The starting design was a helical minibinder of 65 residues, modelled against an NADH pyrophosphatase from Bacteroidota. All structures and changes in binding described here were computed, and none was measured at the bench.

Target sequence: MKKTYQGKEQVMDFFSKFSFCPSCGSADFEINNEKSKRCKACGFVYYLNASAAVAAFILNEKKELLVCRRKKDPAKGTLDLPGGFVDNYETAEEALKREIMEELQLEVENPTYLFSLPNEYEYSNLLIPTLDLFFLCQIKKDLIPIPSDDVEDCFYVPLEKIQLELFGLKSVKKAVEIFLREQIGKKCQNI

Starting binder sequence: MSPRLREYLRIVREILREQAGPESSELARVAIRAARQLAKEGLPPDEVQEVVRLALRLVRAERAQ

Predicted structure:
């Protein structure tokens, strides 16, 4: 049985690292509602919003899925999709193009939004809530991914050979499951 | 192509022939590893693409005979 965080529990856990008001330094920095902390000394309010992240489904001409092996925790050594956090002041599509270029030296074309999934991403001993946005992406024919040092390995996997259990991040595993079901549906409809 | 790139082409073709198994996916996987290695040696991305894509095409043609 999967354990899930509820909004209030997640705000409590996240904010446990932030005991003092970042604006004035007061210790009167308390839970304000299920989404925020408020300083009673200076009135500063901080809202916890999900960080946006993007991930790409990239298929080659043989309809094989590009996957990467994670180099670092969380879930080191498991399979992943290329992607990353959205930077401030960029669109999800811009983030996707930037992350794929940084990781793989590939220019993606015509990114098509498919769906989103909530997730929790751990770093600095924080569980960061994320909204993961998944896109179908095209690359120019015959281009070879050139993985950066931050990627342990990357390779194409035939869709029928994908093993969901090899994906370590919950949102990515779920996203691949959804994607595979849609591809099977398309096969049945393409007569 | 320059003499330097011809040398890399020869090396990558040898790597593909020796390290990739018979499956098409194995050839592609070794090609990606070779591309990473050439980038680490300082080749700009367009030259990496030129060498590795050509090497891959040539080895695939050899296997198709």
């Amino acid at each position: 049985m999967k354990k899930t965080y509820q909004g209030k529990e997640q705000v409590m856990d996240f904010f446990s690292k932030f005991s003092f008001c970042p604006s004035c330094g007061s210790a009167d920095f308390e839970i304000n509602n299920e989404k925020s902390k408020r300083c009673k000394a200076c009135g500063f309010v901080y809202y916890l919003n999900a960080s946006a992240a993007v991930a790409a489904f990239i298929l080659n001409e043989k309809k094989e899925l590009l996957v990467c092996r994670r180099k670092k925790d969380p879930a080191k050594g498991t399979l992943d999709l290329p992607g990353g956090f959205v930077d401030n002041y960029e669109t999800a599509e811009e983030a996707l193009k930037r992350e794929i270029m940084e990781e793989l030296q590939l220019e993606v074309e015509n990114p098509t939004y498919l769906f989103s999934l909530p997730n929790e991403y751990e770093y600095s001993n924080l569980l960061i809530p994320t909204l993961d946005l998944f896109f179908l992406c095209q690359i120019k024919k015959d281009l070879i991914p050139i993985p950066s040092d931050d990627v342990e390995d990357c390779f194409y996997v035939p869709l029928e050979k994908i093993q969901l259990e090899l994906f370590g991040l919950k949102s990515v595993k779920k996203a691949v499951e959804i994607f595979l079901r849609e591809q099977i549906g398309k096969k049945c409809q393409n007569i | 192509m320059s003499p330097r790139l011809r040398e890399y082409l020869r090396i990558v073709r040898e790597i593909l022939r020796e390290q990739a198994g018979p499956e098409s996916s194995e050839l592609a996987r070794v090609a990606i590893r070779a591309a990473r290695q050439l980038a680490k040696e300082g080749l700009p991305p367009d030259e990496v693409q030129e060498v590795v894509r050509l090497a891959l095409r040539l080895v695939r043609a050899e296997r198709a005979q």

The binder laid its second and third helices along a target loop, running from Asp142 to Val151, and the strand that follows it. From helix 3, Val48 and Val52 rested on the target's Ile146 and Ile144, while Gln49 and Arg53 hydrogen-bonded to the loop's backbone. From helix 2, Ile32 sat among the target's Pro145, Pro147 and Tyr156, and Arg36 held the backbone at the far end of the loop. Binder Ser24 hydrogen-bonded to target Lys62, and binder Arg29 and Lys40 formed salt bridges with target Asp153 and Asp149. Each candidate was made from the best design so far, the template, and compared with it.

## Candidate 1: Ala31→Lys + Gln49→Leu

The Ala31→Lys + Gln49→Leu variant was predicted to engage the target far less strongly than the template did. In the template, binder Ala31 grazed target Ile144, while Gln49 lay against the target's Leu143 and Ile144 and hydrogen-bonded to the Ile144 backbone. The variant could not be placed reliably, so there were no new contacts to read. Leucine cannot make that hydrogen bond, and lysine brings charge near a hydrophobic side chain, so either could have been responsible.

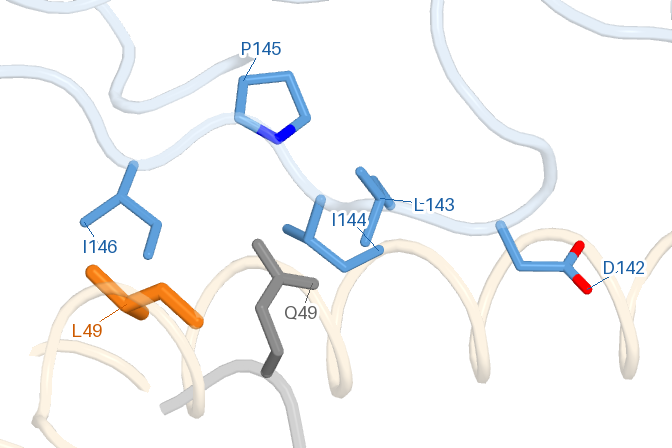
Gln49→Leu, overlaid on the template's pose beside target Asp142 to Ile146, with the old side chain gray, the new one orange and target residues blue. Throughout, dashed lines are the polar contacts of just the one model drawn; a bond that most other predictions lack is treated as absent in the text.

## Candidate 2: Ala35→Met + Val48→Tyr

The sequence containing Ala35→Met + Val48→Tyr was computed to bind much more loosely. Binder Ala35 had just reached the target's Ile144, Pro145 and Ile146, and binder Val48 had rested on Ile146. No convincing complex emerged. Both mutations add bulk against the same stretch of loop, which suggests crowding, although their effects could not be separated.

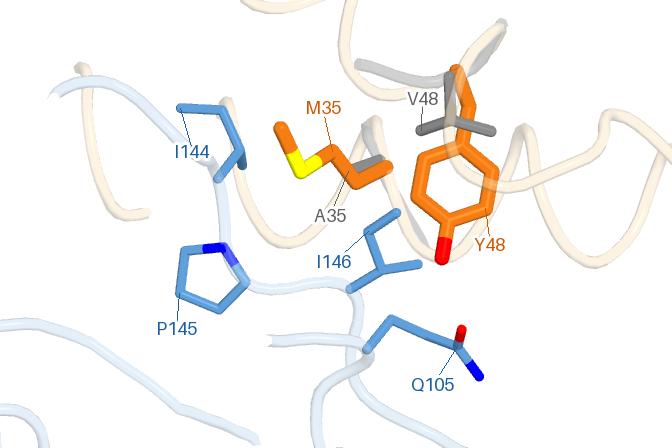
Ala35→Met + Val48→Tyr, overlaid on the template's pose, with target Gln105, Ile144, Pro145 and Ile146.

## Candidate 3: Ile32→Thr

Put simply, Ile32→Thr made the modelled binder stick far less tightly. Isoleucine had spanned the target's Pro145, Pro147 and Tyr156, whereas threonine reached only Pro147. The binder also lost the Ser24 hydrogen bond to target Lys62 and the Arg29 salt bridge to target Asp153. A smaller, more polar side chain probably underfilled this hydrophobic patch and let helix 2 sit less firmly.

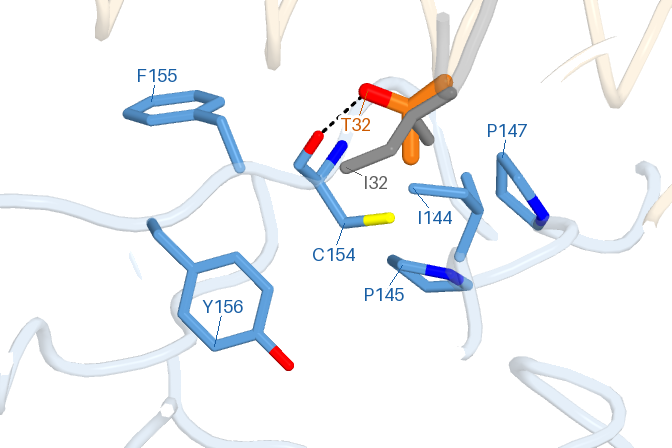
Ile32→Thr among target residues including Pro145, Pro147 and Tyr156.

## Candidate 4: Arg33→Lys + Arg53→His

If tested, Arg33→Lys + Arg53→His would be expected to come out behind the template. Binder Arg33 had made no consistent contact, and lysine only brushed target Asp153. His53 kept the hydrogen bond to the target's Asp142 backbone and the packing on Asp142 and Ile144, but gave up Leu143. Although some packing appeared elsewhere, binder Ser24 lost its bond to target Lys62, and binder Ile32 left target Tyr156. The shorter histidine may have covered the loop less well, but it was not tried alone.

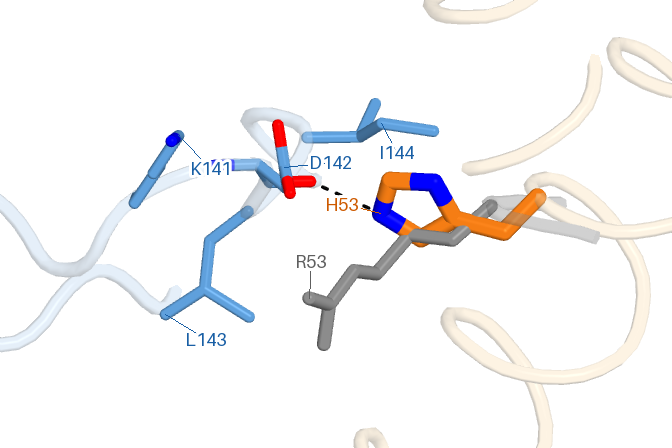
Arg53→His beside target Lys141, Asp142, Leu143 and Ile144.

## Candidate 5: Arg29→Phe

In the prediction, the Arg29→Phe variant engaged the target less strongly than the template did. The arginine had mixed surroundings on the target: a salt bridge with Asp153, packing on Phe155, and the like charge of Arg69 nearby. Phenylalanine kept only the Phe155 contact, and binder Ser24 now leaned on target Lys62 without hydrogen-bonding to it. Removing the repulsion apparently did not pay for the lost polar contacts.

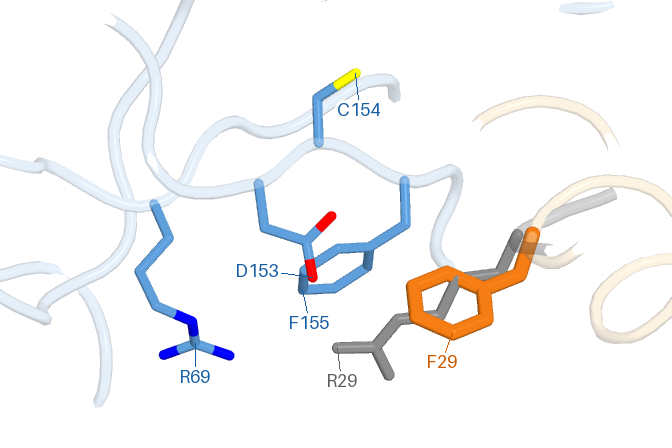
Arg29→Phe with target Arg69, Asp153, Cys154 and Phe155.

## Candidate 6: Gln49→Glu

The sequence containing Gln49→Glu was predicted to bind far more loosely. It found no dependable position on the target. Glutamate is almost the same shape as glutamine, so the likely cause is chemical. It lacks the amide NH₂ that can donate a hydrogen bond to the target's Ile144 backbone, and it would press a negative charge against Leu143 and Ile144.

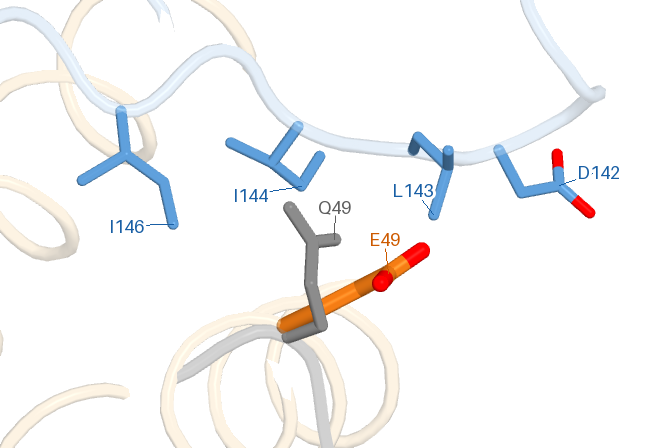
Gln49→Glu, overlaid on the template's pose, with target Asp142, Leu143, Ile144 and Ile146.

## Candidate 7: Ala39→Lys + Pro45→Asp

Ala39→Lys + Pro45→Asp made the binder stick less tightly, as modelled. Both original residues had skimmed target Ile146, and the proline had also skimmed target Gln105. Their replacements packed more fully on those same residues, so the contacts alone did not explain the decline. One possibility is the cost of stripping water from charged groups beside an isoleucine.

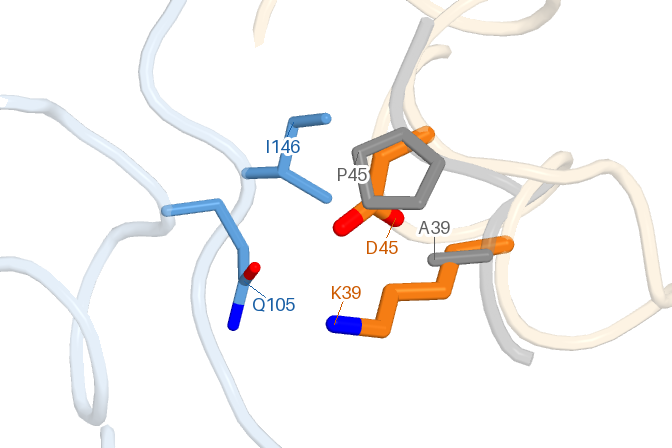
Ala39→Lys + Pro45→Asp with target Gln105 and Ile146.

## Candidate 8: Ile32→Phe + Arg53→Met

Ile32→Phe + Arg53→Met was predicted to fall well behind the template. Phe32 spread across the target's Ile144, Pro145, Cys154, Phe155 and Tyr156 but left Pro147. Met53 retained only target Ile144, losing the Asp142 backbone hydrogen bond, and binder Gln49 no longer packed against Ile144. The ring may have been too large for the site, or the missing hydrogen bond may have dominated. Either way, touching more residues from position 32 was not enough.

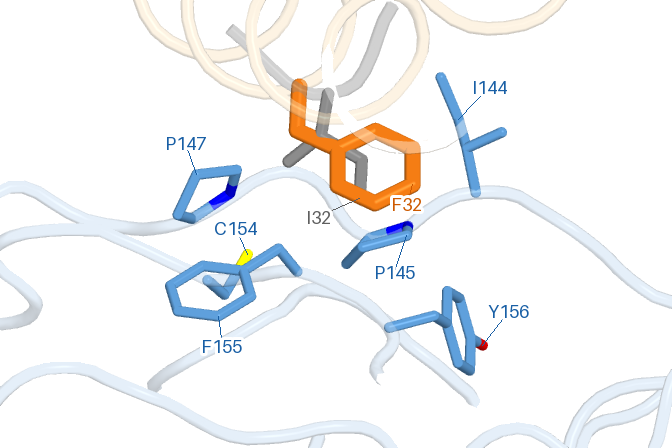
Ile32→Phe among target Ile144, Pro145, Pro147 and Cys154 to Tyr156.

## Candidate 9: Ala31→Arg + Arg33→Met

The Ala31→Arg + Arg33→Met variant was computed to engage the target less strongly than the template did. Arg31 lay against target Ile144, which alanine had hardly reached, and position 33 still had no lasting partner. Meanwhile, binder Gln49 lost its packing on that same isoleucine, and binder Arg53 lost its bond to the target's Asp142 backbone. The new arginine may have gained its contact at the expense of helix 3.

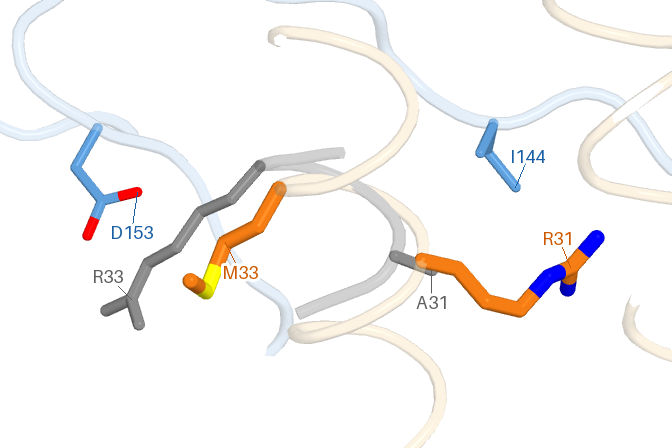
Ala31→Arg + Arg33→Met with target Ile144 and Asp153.

## Candidate 10: Ala31→Phe + Arg53→Asn

The sequence containing Ala31→Phe + Arg53→Asn bound much more loosely in the prediction. Its placement was too uncertain to assign contacts. A rigid ring could crowd target Ile144 where alanine had fitted, and asparagine may be too short to follow arginine's path along the target's Asp142, Leu143 and Ile144.

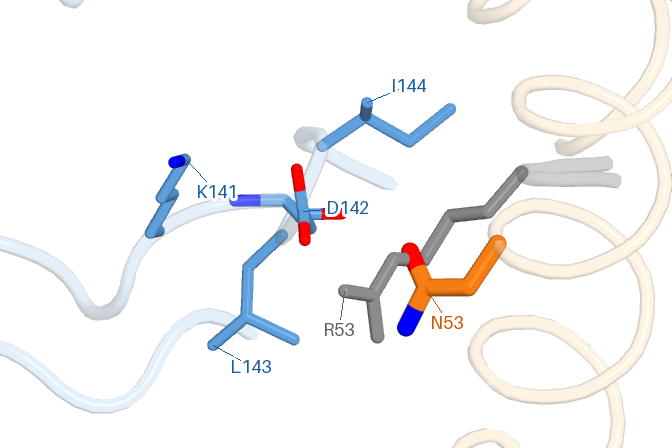
Arg53→Asn beside target Lys141 to Ile144.

## Candidate 11: Ala35→Ile

Quite simply, Ala35→Ile was predicted to make the binder stick far less tightly. The alanine had lightly touched the target's Ile144, Pro145 and Ile146, and with isoleucine there was no well-defined complex. Since this mutation came alone, it points directly to position 35, where the helix probably passes too close to the loop to admit a branched side chain.

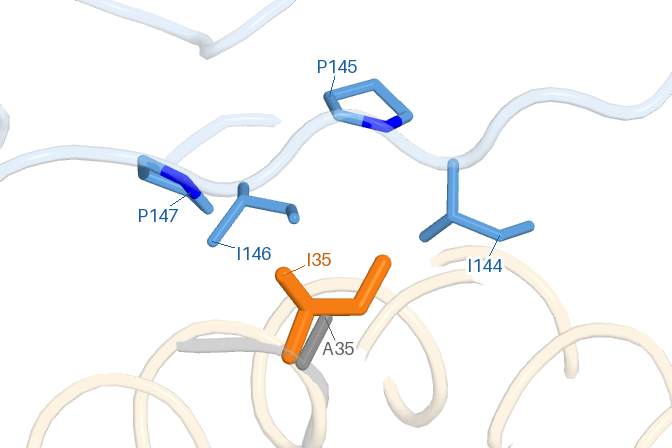
Ala35→Ile, overlaid on the template's pose, with target Ile144 to Pro147.

## Candidate 12: Arg36→Lys

If tested, Arg36→Lys would be expected to come out ahead of the template. Lysine preserved the packing on target Pro147 and the hydrogen bonds to the backbone of Val151 and Glu152, dropping the one to Ser148. A lost bond does not explain a gain, though a compact ammonium group may suit this bend of backbone better than a broad guanidinium. Lys36 was carried forward in the new template.

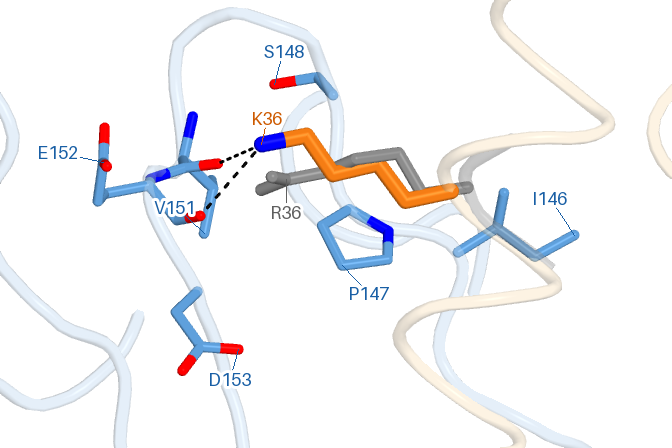
Arg36→Lys with target residues including Pro147, Ser148, Val151 and Glu152.

## Candidate 13: Arg53→Ser

The Arg53→Ser variant was predicted to engage the target far less strongly than the new template did. Serine still hydrogen-bonded to the target's Asp142 backbone, but the packing on Asp142 and Leu143 disappeared. Binder Lys36 traded its bond to target Val151 for a salt bridge with Glu152, and binder Gln49 came off target Ile146. The hydrogen bond at position 53 thus seemed insufficient without a long side chain lying along the loop.

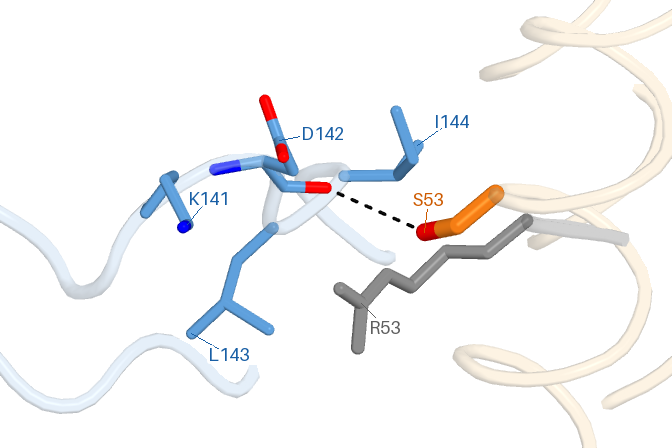
Arg53→Ser beside target Lys141 to Ile144.

## Candidate 14: Ser25→Trp + Arg29→His

The sequence containing Ser25→Trp + Arg29→His was computed to bind more tightly. Ser25 had only glanced off target Glu64, whereas tryptophan reached the target's Pro158 and Lys161, whose ring and aliphatic stem are good surfaces for an indole. His29 stayed on target Phe155, both packed against and hydrogen-bonded to Asp153, and no longer put a like charge near target Arg69. Either mutation could have helped, and both joined Lys36 in the template.

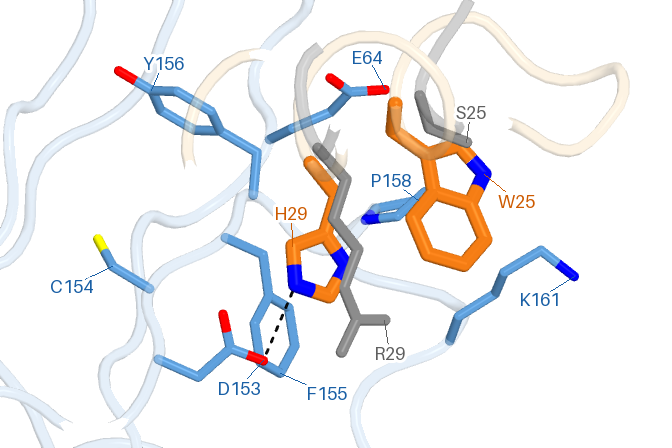
Ser25→Trp + Arg29→His with target residues including Glu64, Asp153, Phe155, Pro158 and Lys161.

## Candidate 15: His29→Arg

The reversion His29→Arg made the modelled binder stick less tightly. The salt bridge to target Asp153 returned, along with the closeness to target Arg69. Because binder Trp25 stayed, this isolated a contribution from histidine. Taken with the earlier phenylalanine result, it suggests that the site prefers a polar partner for Asp153 without a full positive charge. The template kept His29.

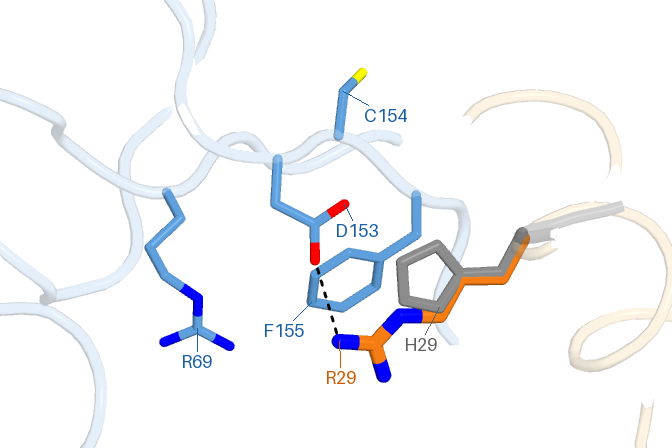
His29→Arg with target Arg69, Asp153, Cys154 and Phe155.

## Candidate 16: Lys36→Asn + Gln49→Tyr

Lys36→Asn + Gln49→Tyr was predicted to trail the template by a wide margin. Both original residues had gripped target backbone, the lysine at Val151 and Glu152 and the glutamine at Ile144. The variant gave no trustworthy arrangement. Asparagine is probably too short for the first role and tyrosine too bulky for the second, though the blame could not be divided.

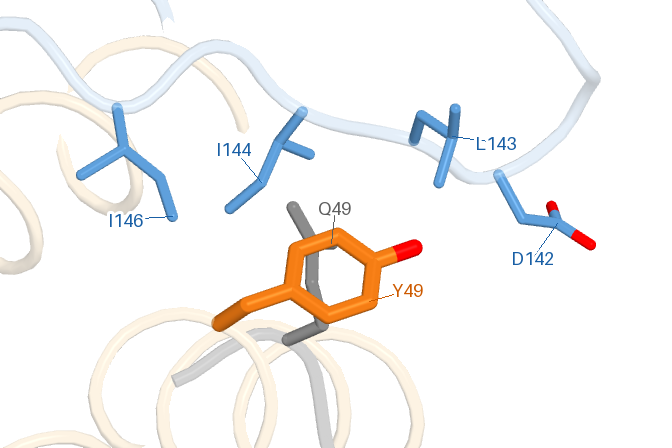
Gln49→Tyr with target Asp142, Leu143, Ile144 and Ile146.

## Candidate 17: Ser24→Asp + Ala28→Tyr

As computed, the Ser24→Asp + Ala28→Tyr variant engaged the target about as strongly as the template did. Asp24 turned the hydrogen bond with target Lys62 into a salt bridge. Where alanine had made no regular contact, Tyr28 lay on the target's Ile144 and Tyr156 and hydrogen-bonded to the Leu143 backbone. Binder Ile32 lost its hold on Tyr156, however, so gains and losses may have cancelled. Neither mutation was kept.

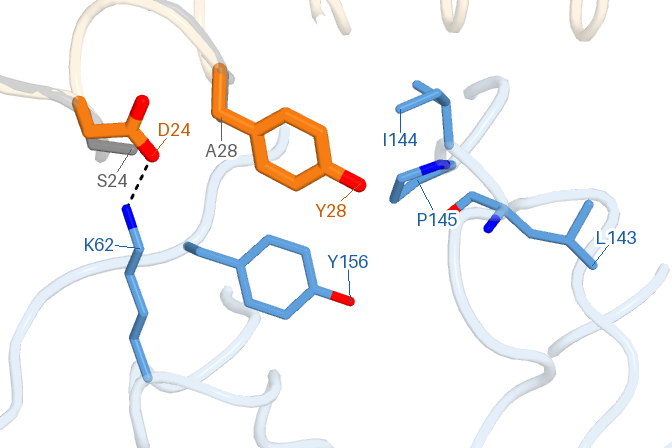
Ser24→Asp + Ala28→Tyr with target Lys62, Leu143, Ile144, Pro145 and Tyr156.

## Candidate 18: Ala28→Tyr + Ala61→Glu

The sequence containing Ala28→Tyr + Ala61→Glu was predicted to bind with essentially unchanged tightness. Tyr28 again settled on the target's Ile144 and Tyr156, while binder position 61 made no persistent contact before or after. The tyrosine appeared to be tolerated without clear benefit, and the template stood.

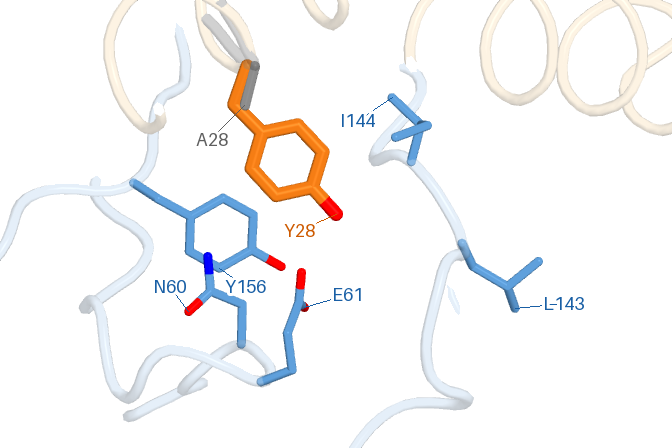
Ala28→Tyr with target Asn60, Glu61, Leu143, Ile144 and Tyr156.

## The resulting design and what the target favors

The best design was candidate 14, carrying Ser25→Trp + Arg29→His + Arg36→Lys. It was predicted to bind far better than the starting design, and its interface was modelled with confidence.

Final binder sequence: MSPRLREYLRIVREILREQAGPESWELAHVAIRAAKQLAKEGLPPDEVQEVVRLALRLVRAERAQ

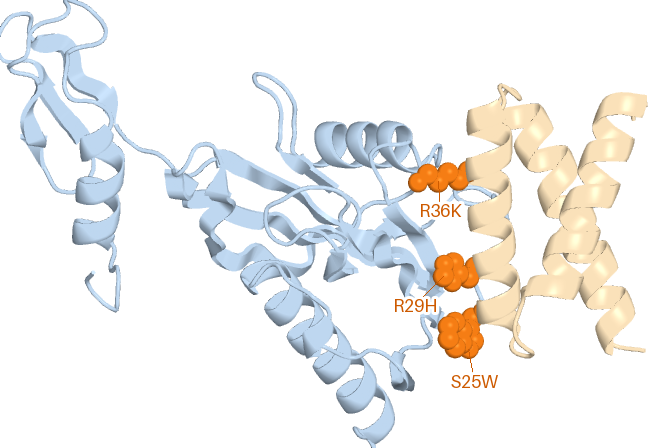
The whole final complex, with the target pale blue, the binder pale orange and the side chains that differ from the start as orange spheres.

The predictions favor a binder that hydrogen-bonds to the backbone of the target loop while covering its hydrophobic side chains. On the binder, that means a neutral amide at Gln49, a long side chain at Arg53 that packs as well as bonds, and lysine in preference to arginine at position 36. Between them, Ile32, Val48 and Val52 supply moderately sized aliphatic groups for the target's prolines and isoleucines.

Toward the target's strand, the predictions favor histidine at binder position 29, which partners target Asp153 and Phe155 without opposing Arg69. Binder Arg33 also formed a salt bridge with that aspartate in the final design, and binder Ser24 kept its bond to target Lys62. Binder Trp25 extended the interface to target Pro158 and Lys161, although its own benefit was never isolated.

The clearest things to avoid on the binder are bulk at Ala35, a negative charge at position 49, and small polar residues at positions 32 and 53. Large residues at position 31 and charges at positions 39 and 45 also looked unfavorable, though only in paired mutations. Extra contacts often brought no predicted gain, so additions are best made where they leave the fit along the loop undisturbed.